Researcher: A leucine lies at the heart of this site, facing the binder's third helix. It belongs to a bacterial DNA-binding transcriptional regulator of the MarR family, our target, with this sequence: MFVIDFQKEQSAGHMTSRAARLFARVIERKLKLIGMAPGQLPVFYELANGAQLTQKALTVAAAVEQPTMAATLARMERDGLVSRQPDPSDGRSSLFGLTPAALQQSPLIKEAIHVSNREALAGFSAEEEHALLDMLSRIIANLDIKSTTPNPG

The starting minibinder is: PSLQAILAILRKLKRKILALIRQGKEVPDELLDEVQKYVPEFIKQSGKEGDDEARKEFEELVFEILEVLAKQNQ

Predicted structure:
């Protein structure tokens, strides 16, 4: 009988997936304390600069399933965190944006993320944090479809 | 409840949480549940009555609670 050795600690895909799940747990505990339900953070990220996006665009940008995004937006709308208006380019779709109340939550959300990152990266030097973020950015660029960024010159 | 009533509750909760952490004790779920109740309540009420000084104090209270809870796990 052969034992299949996956060597999962040698897999970047496995290790990043596990780190992401553990990060999400730490962040969600802090966000719950300030009244944010799981899954709302990606919507905040995409809409924080005053952007107005369709549900489809939010689903793509947040890399989640469409039924999950629909449920999240419905809850956020009930809680007064997002509002919708008709999409002028397509009368059968709506554009979602953050309400003023949700924008006032931004400092609390930023602090919750900040303390969660300090917890997760305890013992890292500034150089190690920079290197980690750089390597993660390179992974994202390799996996994104036809991602082309001109070299600054 | 008024913004000042909610702030009084949050000040009391912060003091209790800080005292437990200074003693090396765990923060009971009951205290965290109260924070989870009153933080959203403040946000809801602040939409009805504007008070920039109350909002500033609220943010400072919540920031301090978040920071000490994060440090407890280090």
């Amino acid at each position: 009988m052969f034992v299949i050795d996956f060597q999962k600690e040698q897999s970047a895909g496995h290790m990043t997936s596990r780190a992401a799940r553990l990060f999400a747990r730490v962040i969600e505990r802090k966000l719950k304390l300030i009244g944010m339900a799981p899954g709302q953070l990606p919507v905040f990220y995409e809409l924080a600069n005053g952007a107005q996006l369709t549900q489809k665009a939010l689903t793509v940008a947040a890399a989640v399933e469409q039924p999950t995004m629909a449920a999240t937006l419905a809850r956020m709308e009930r809680d007064g965190l997002v509002s919708r208006q008709p999409d002028p380019s397509d009368g059968r779709s709506s554009l979602f944006g953050l309400t003023p109340a949700a924008l006032q939550q931004s400092p609390l959300i930023k602090e919750a993320i900040h303390v969660s990152n300090r917890e997760a990266l305890a013992g890292f030097s500034a150089e190690e944090e920079h290197a980690l973020l750089d390597m993660l950015s390179r992974i994202i660029a390799n996996l994104d479809i036809k991602s082309t960024t001109p070299n600054p010159g | 409840p008024s913004l000042q009533a909610i702030l009084a509750i949050l000040r009391k909760l912060k003091r209790k949480i800080l005292a437990l952490i200074r003693q090396g004790k765990e923060v009971p779920d009951e205290l965290l549940d109260e924070v989870q109740k009153y933080v959203p309540e403040f946000i809801k009420q602040s939409g009805k009555e504007g008070d920039d000084e109350a909002r500033k104090e609220f943010e400072e209270l919540v920031f301090e609670i978040l920071e000490v809870l994060a440090k407890q796990n280090q």

How does it sit?

Modeller: Its third helix covers that leucine, the target's Leu108, and its second lies along the target's Leu33 and Ile34. All structures and binding outcomes here are computational estimates, not measurements.

Researcher: The first round changes binder Gly47 to Gln and Leu66 to Tyr. Gly47 has no stable contact, while Leu66 meets the target's Lys30, Glu111 and Ala112. What happens?

Modeller: The result is a better predicted binder and becomes the current lead. Gln47 reaches target Ala101. Tyr66 adds target Leu33, Leu108 and Val115, and hydrogen-bonds to the Leu108 backbone. The ring plausibly fills space between target helices, though either mutation could be responsible.

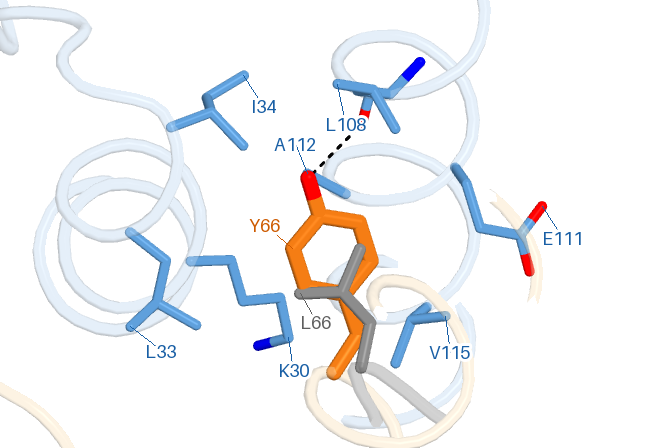
Leu66 to Tyr, with the old side chain gray, the new one orange, and target residues including Lys30, Leu33 and Leu108 blue. The close-ups each come from a single predicted structure, whose polar contacts are dashed; a bond that most other predictions lack is treated as absent in the text.

Researcher: What about Gln47 to Asn with Phe63 to Met? Gln47 rests on target Ala101, and Phe63 on target Pro107, Leu108 and Glu111.

Modeller: That is a large predicted loss. The shorter Asn47 only grazes target Ala101 and Gln104. Met63 keeps the same neighbours, but may cover them less well than a flat ring.

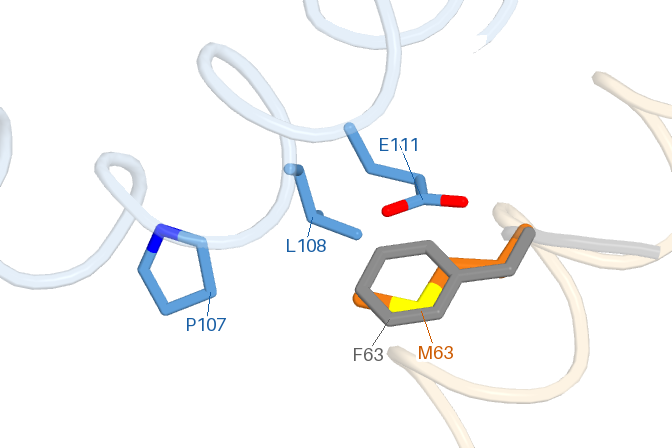
Phe63 to Met beside target Pro107, Leu108 and Glu111.

Researcher: And Glu59 to Lys with Gln72 to Asn? Glu59 lies against target Leu108, and Gln72 brushes target Arg29.

Modeller: The pair is predicted to bind more weakly. Lys59 meets target Pro107 instead, Asn72 remains peripheral, and binder Tyr66 loses target Leu33. Poorer cover of both leucines may be the cause.

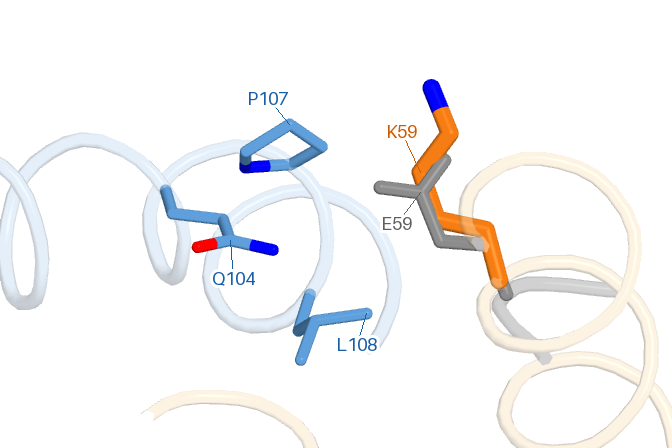
Glu59 to Lys near target Gln104, Pro107 and Leu108.

Researcher: Next come Gln36 to Arg and Ile43 to Asp. Gln36 contacts target Lys32 and Leu33, and Ile43 contacts target Gln105 and Leu108.

Modeller: This design is inferior by the score, and its pose changes. Arg36 hydrogen-bonds to the target's Ile34 backbone and reaches Leu108, while Asp43 sits by target Pro107. A carboxylate probably suits the greasy surroundings of position 43 poorly.

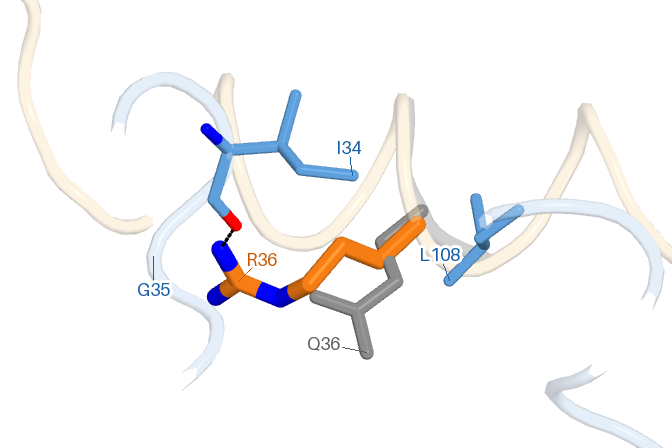
Gln36 to Arg near target Ile34, Gly35 and Leu108, with the old binder laid onto the new pose.

Researcher: How about Gln36 to Ala with Pro40 to Gln? Gln36 again starts against target Lys32 and Leu33, and Pro40 skims target Leu33, Ile34 and Gly35.

Modeller: They give a predicted gain, and both are carried forward. Ala36 nestles against target Leu33 with a backbone-to-backbone hydrogen bond, and Gln40 bonds to the target's Ile34 backbone. A target helix ends here, so its exposed carbonyls probably welcome a donor, which proline cannot supply.

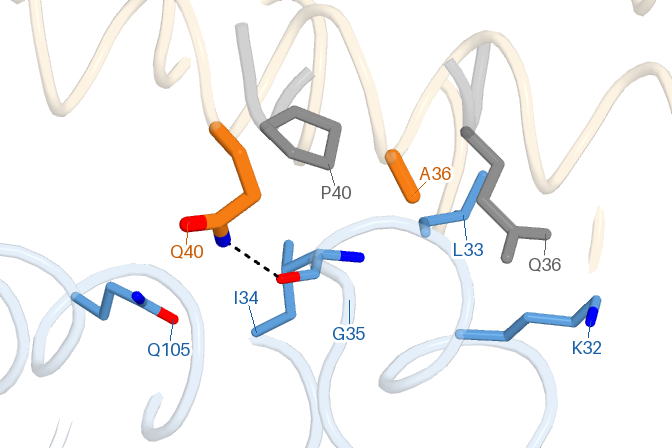
Gln36 to Ala and Pro40 to Gln beside target Lys32, Leu33, Ile34 and Gly35.

Researcher: Now take binder Asp33 to Glu and Tyr66 to Phe. Asp33 forms a salt bridge with target Lys32, and Tyr66 has its bond to the target's Leu108 backbone.

Modeller: Expect a weaker binder. Glu33 loses the bridge, although binder Asp29 picks one up with the same lysine. Phe66 keeps most of its neighbours but has no hydroxyl for the backbone bond, which may be the greater cost.

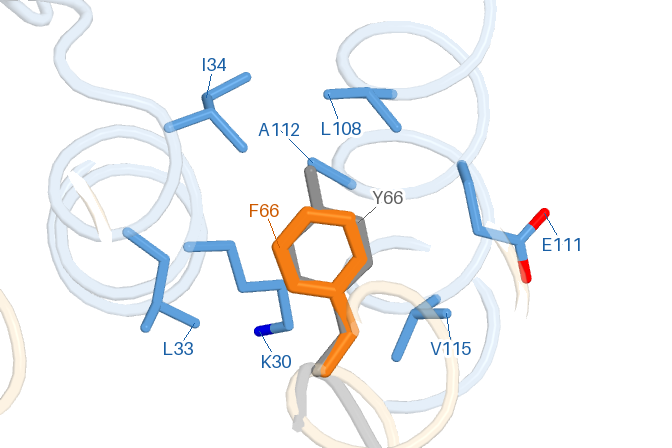
Tyr66 to Phe among target Lys30, Leu33, Leu108 and Ala112.

Researcher: What of Glu59 to Lys with Ile65 to Pro? Glu59 now touches target Pro107 and Leu108, and Ile65 touches target Leu33.

Modeller: It is a far poorer predicted binder, with no reliable placement on the target. Proline probably disrupts the third helix, since the earlier design with Lys59 suffered less.

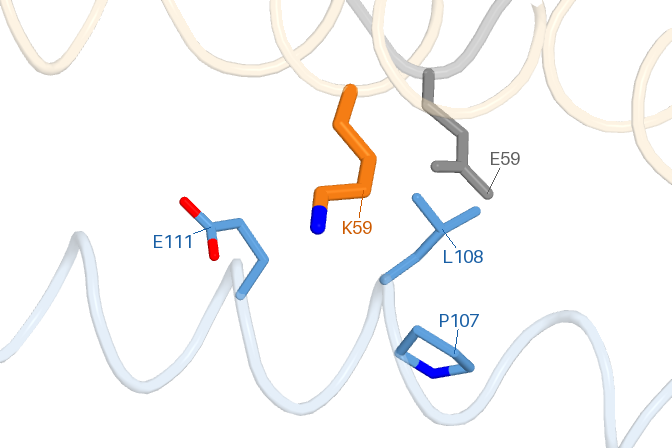
Glu59 to Lys with target Pro107, Leu108 and Glu111.

Researcher: And Ala36 to Val with Tyr66 to Trp? Ala36 hugs target Leu33, while Tyr66 spans target Lys30 to Ala112 and bonds to Leu108.

Modeller: This one is predicted to bind much more weakly. Val36 still touches target Leu33 but loses the backbone bond. Trp66 bonds to the target's Lys30 backbone instead of Leu108. The extra bulk at either position may prevent close seating.

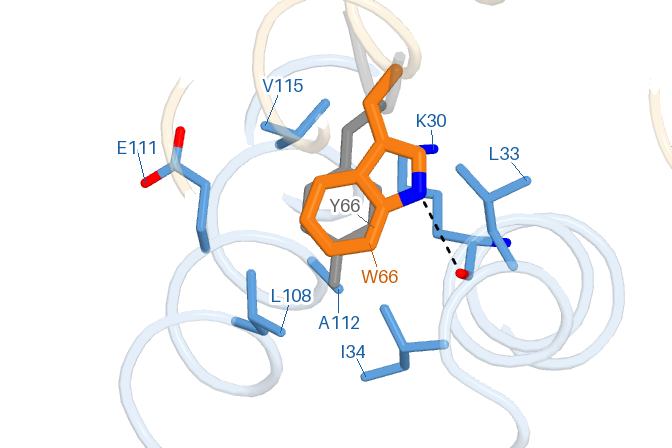
Tyr66 to Trp among target Lys30, Ile34, Leu108 and Ala112.

Researcher: What does Val62 to Leu do alone? The valine leans on target Leu108.

Modeller: It is predicted to bind more tightly and becomes the current lead. Leu62 reaches both target Leu33 and Leu108, probably filling a hydrophobic gap. Binder Gln40 also gains a bond to the target's Lys32 backbone and contact with Ile34 and Gly35, while binder Leu32 lets go.

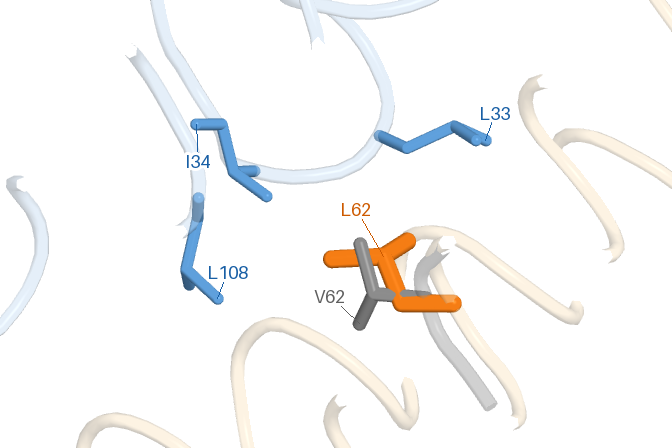
Val62 to Leu with target Leu33, Ile34 and Leu108.

Researcher: Then there is Asn73 to Lys, in the binder's tail, where the asparagine hydrogen-bonds to target Glu119.

Modeller: Predicted binding is essentially unchanged, so Asn73 stays. Lys73 only brushes target Arg29 and Glu119, suggesting that this peripheral bond matters little.

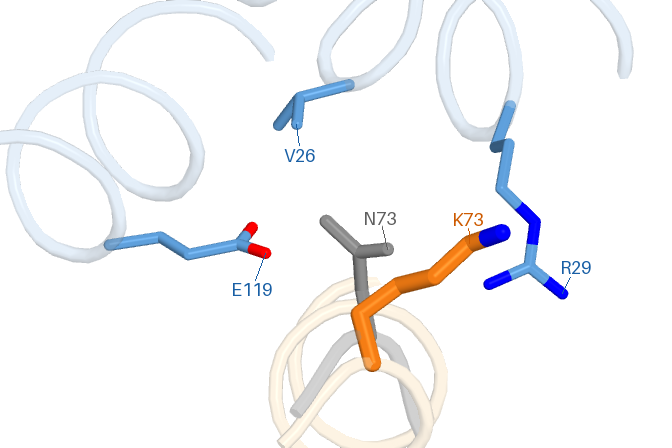
Asn73 to Lys near target Val26, Arg29 and Glu119.

Researcher: And Arg55 to Lys? The arginine hydrogen-bonds to the backbone of target Gln104.

Modeller: The mutation brings a predicted loss. Lys55 hardly reaches that glutamine, and binder Gln40 loses its hold on target Lys32, Ile34 and Gly35. The charge is unchanged, so arginine's reach and bonding geometry probably matter.

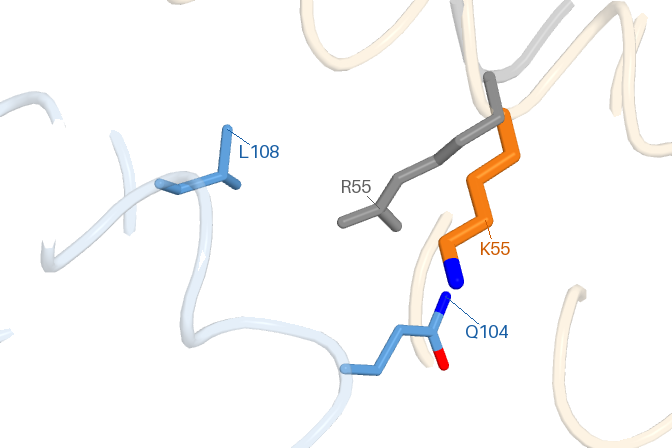
Arg55 to Lys near target Gln104 and Leu108.

Researcher: Suppose Arg55 to Gln comes with Gln72 to Asp. Arg55 starts with that same backbone bond, and Gln72 is just within reach of target Arg29.

Modeller: The result is a poorer predicted binder. Gln55 bonds to target Gln104, though not to its backbone, and Asp72 forms a salt bridge with target Arg29. Binder Gln40 slips again, and the new bonds apparently do not compensate.

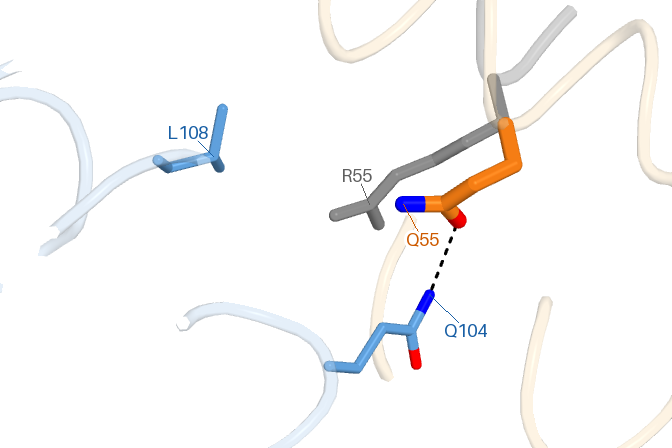
Arg55 to Gln near target Gln104 and Leu108.

Researcher: What about Gln40 to Met with Tyr66 to Phe? Gln40 bonds to the backbone of target Lys32 and Leu33, and Tyr66 to that of target Leu108.

Modeller: That is far inferior by the score. Met40 merely rests on target Ile34, and Phe66 keeps its neighbours without the bond. Removing hydrogen bonds on both sides of the site likely explains it.

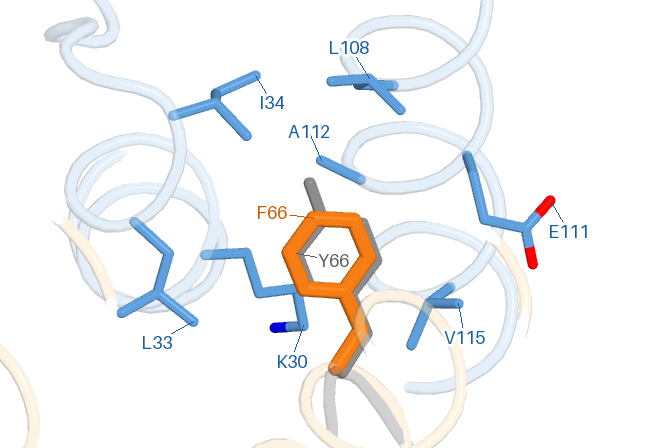
Tyr66 to Phe among target Lys30, Leu108, Ala112 and Val115.

Researcher: And Gln40 to Thr with Arg55 to Lys? The old residues bond to the target backbone, at Lys32 and Leu33 and at Gln104 respectively.

Modeller: The design is expected to be a much weaker binder. Neither replacement keeps a stable contact, and binder Ile43 loses target Ile34 and Leu108. The loss exceeds that of Lys55 alone, suggesting that threonine is too short here.

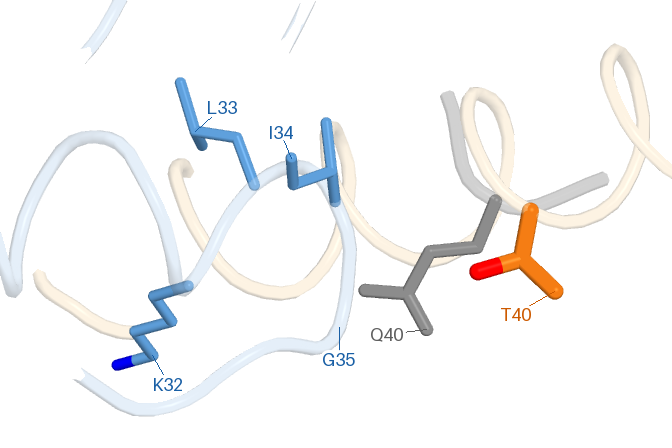
Gln40 to Thr by target Lys32, Leu33, Ile34 and Gly35.

Researcher: How does Ile65 to Thr fare? The isoleucine makes only glancing contact with target Leu33.

Modeller: It is predicted to bind more weakly. Thr65 actually settles against that leucine, but binder Ala36 and Gln40 lose contacts. The local contact does not explain this; isoleucine may help hold the binder's helices in position.

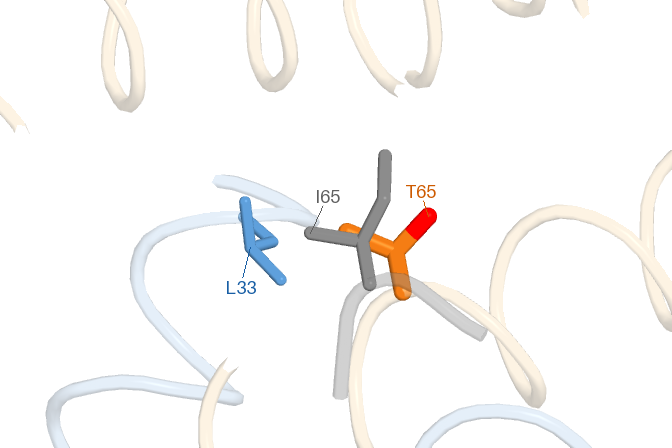
Ile65 to Thr beside target Leu33.

Researcher: And Leu69 to Gln? The leucine lies along target Arg29 and Lys30.

Modeller: There is a predicted loss. Gln69 bonds to the target's Arg29 backbone but gives up the packing, and binder Ala36 and Gln40 again lose contacts. The long carbon stems of those charged target residues seem to prefer a nonpolar partner.

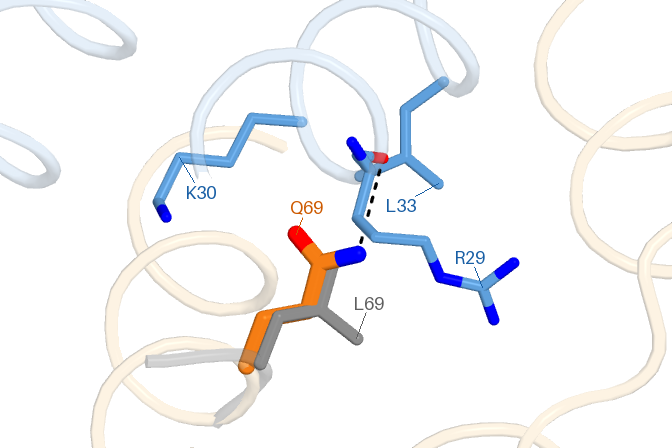
Leu69 to Gln near target Arg29, Lys30 and Leu33.

Researcher: Which design comes out best overall?

Modeller: The one carrying Gln36 to Ala, Pro40 to Gln, Gly47 to Gln, Val62 to Leu and Leu66 to Tyr. It is a far better predicted binder than the start, with a confidently modelled interface: PSLQAILAILRKLKRKILALIRQGKEVPDELLDEVAKYVQEFIKQSQKEGDDEARKEFEELLFEIYEVLAKQNQ

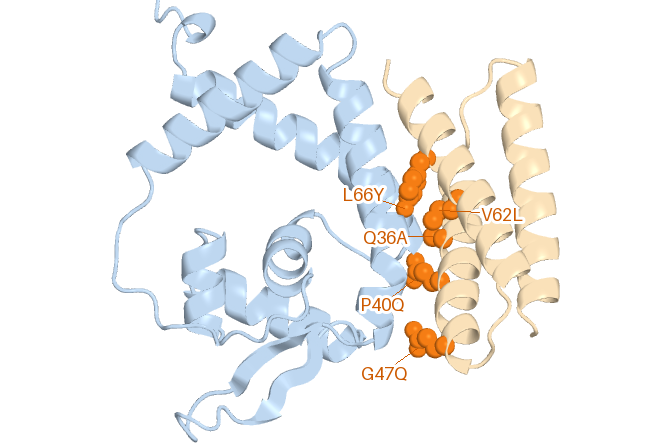
The final complex, with the target pale blue, the binder pale orange and side chains that differ from the start as orange spheres.

Researcher: So what does this target want from a binder?

Modeller: The predictions favor nonpolar cover over the target's Leu33, Ile34 and Leu108, from binder Leu62, Ile43 and Phe63, with Leu69 and Ile65 alongside. They also favor side chains that reach the target's backbone: Gln40 to Lys32 and Leu33, Arg55 to Gln104, and Tyr66 to Leu108. Small Ala36 and long Gln47 fit too, though many of these preferences rest on paired mutations.

They argue against proline within the third helix, polar replacements at 43, 65 or 69, lysine at 55 or 59, and other rings at 66. A new bond at the rim is not expected to repay a looser grip on the target's backbone.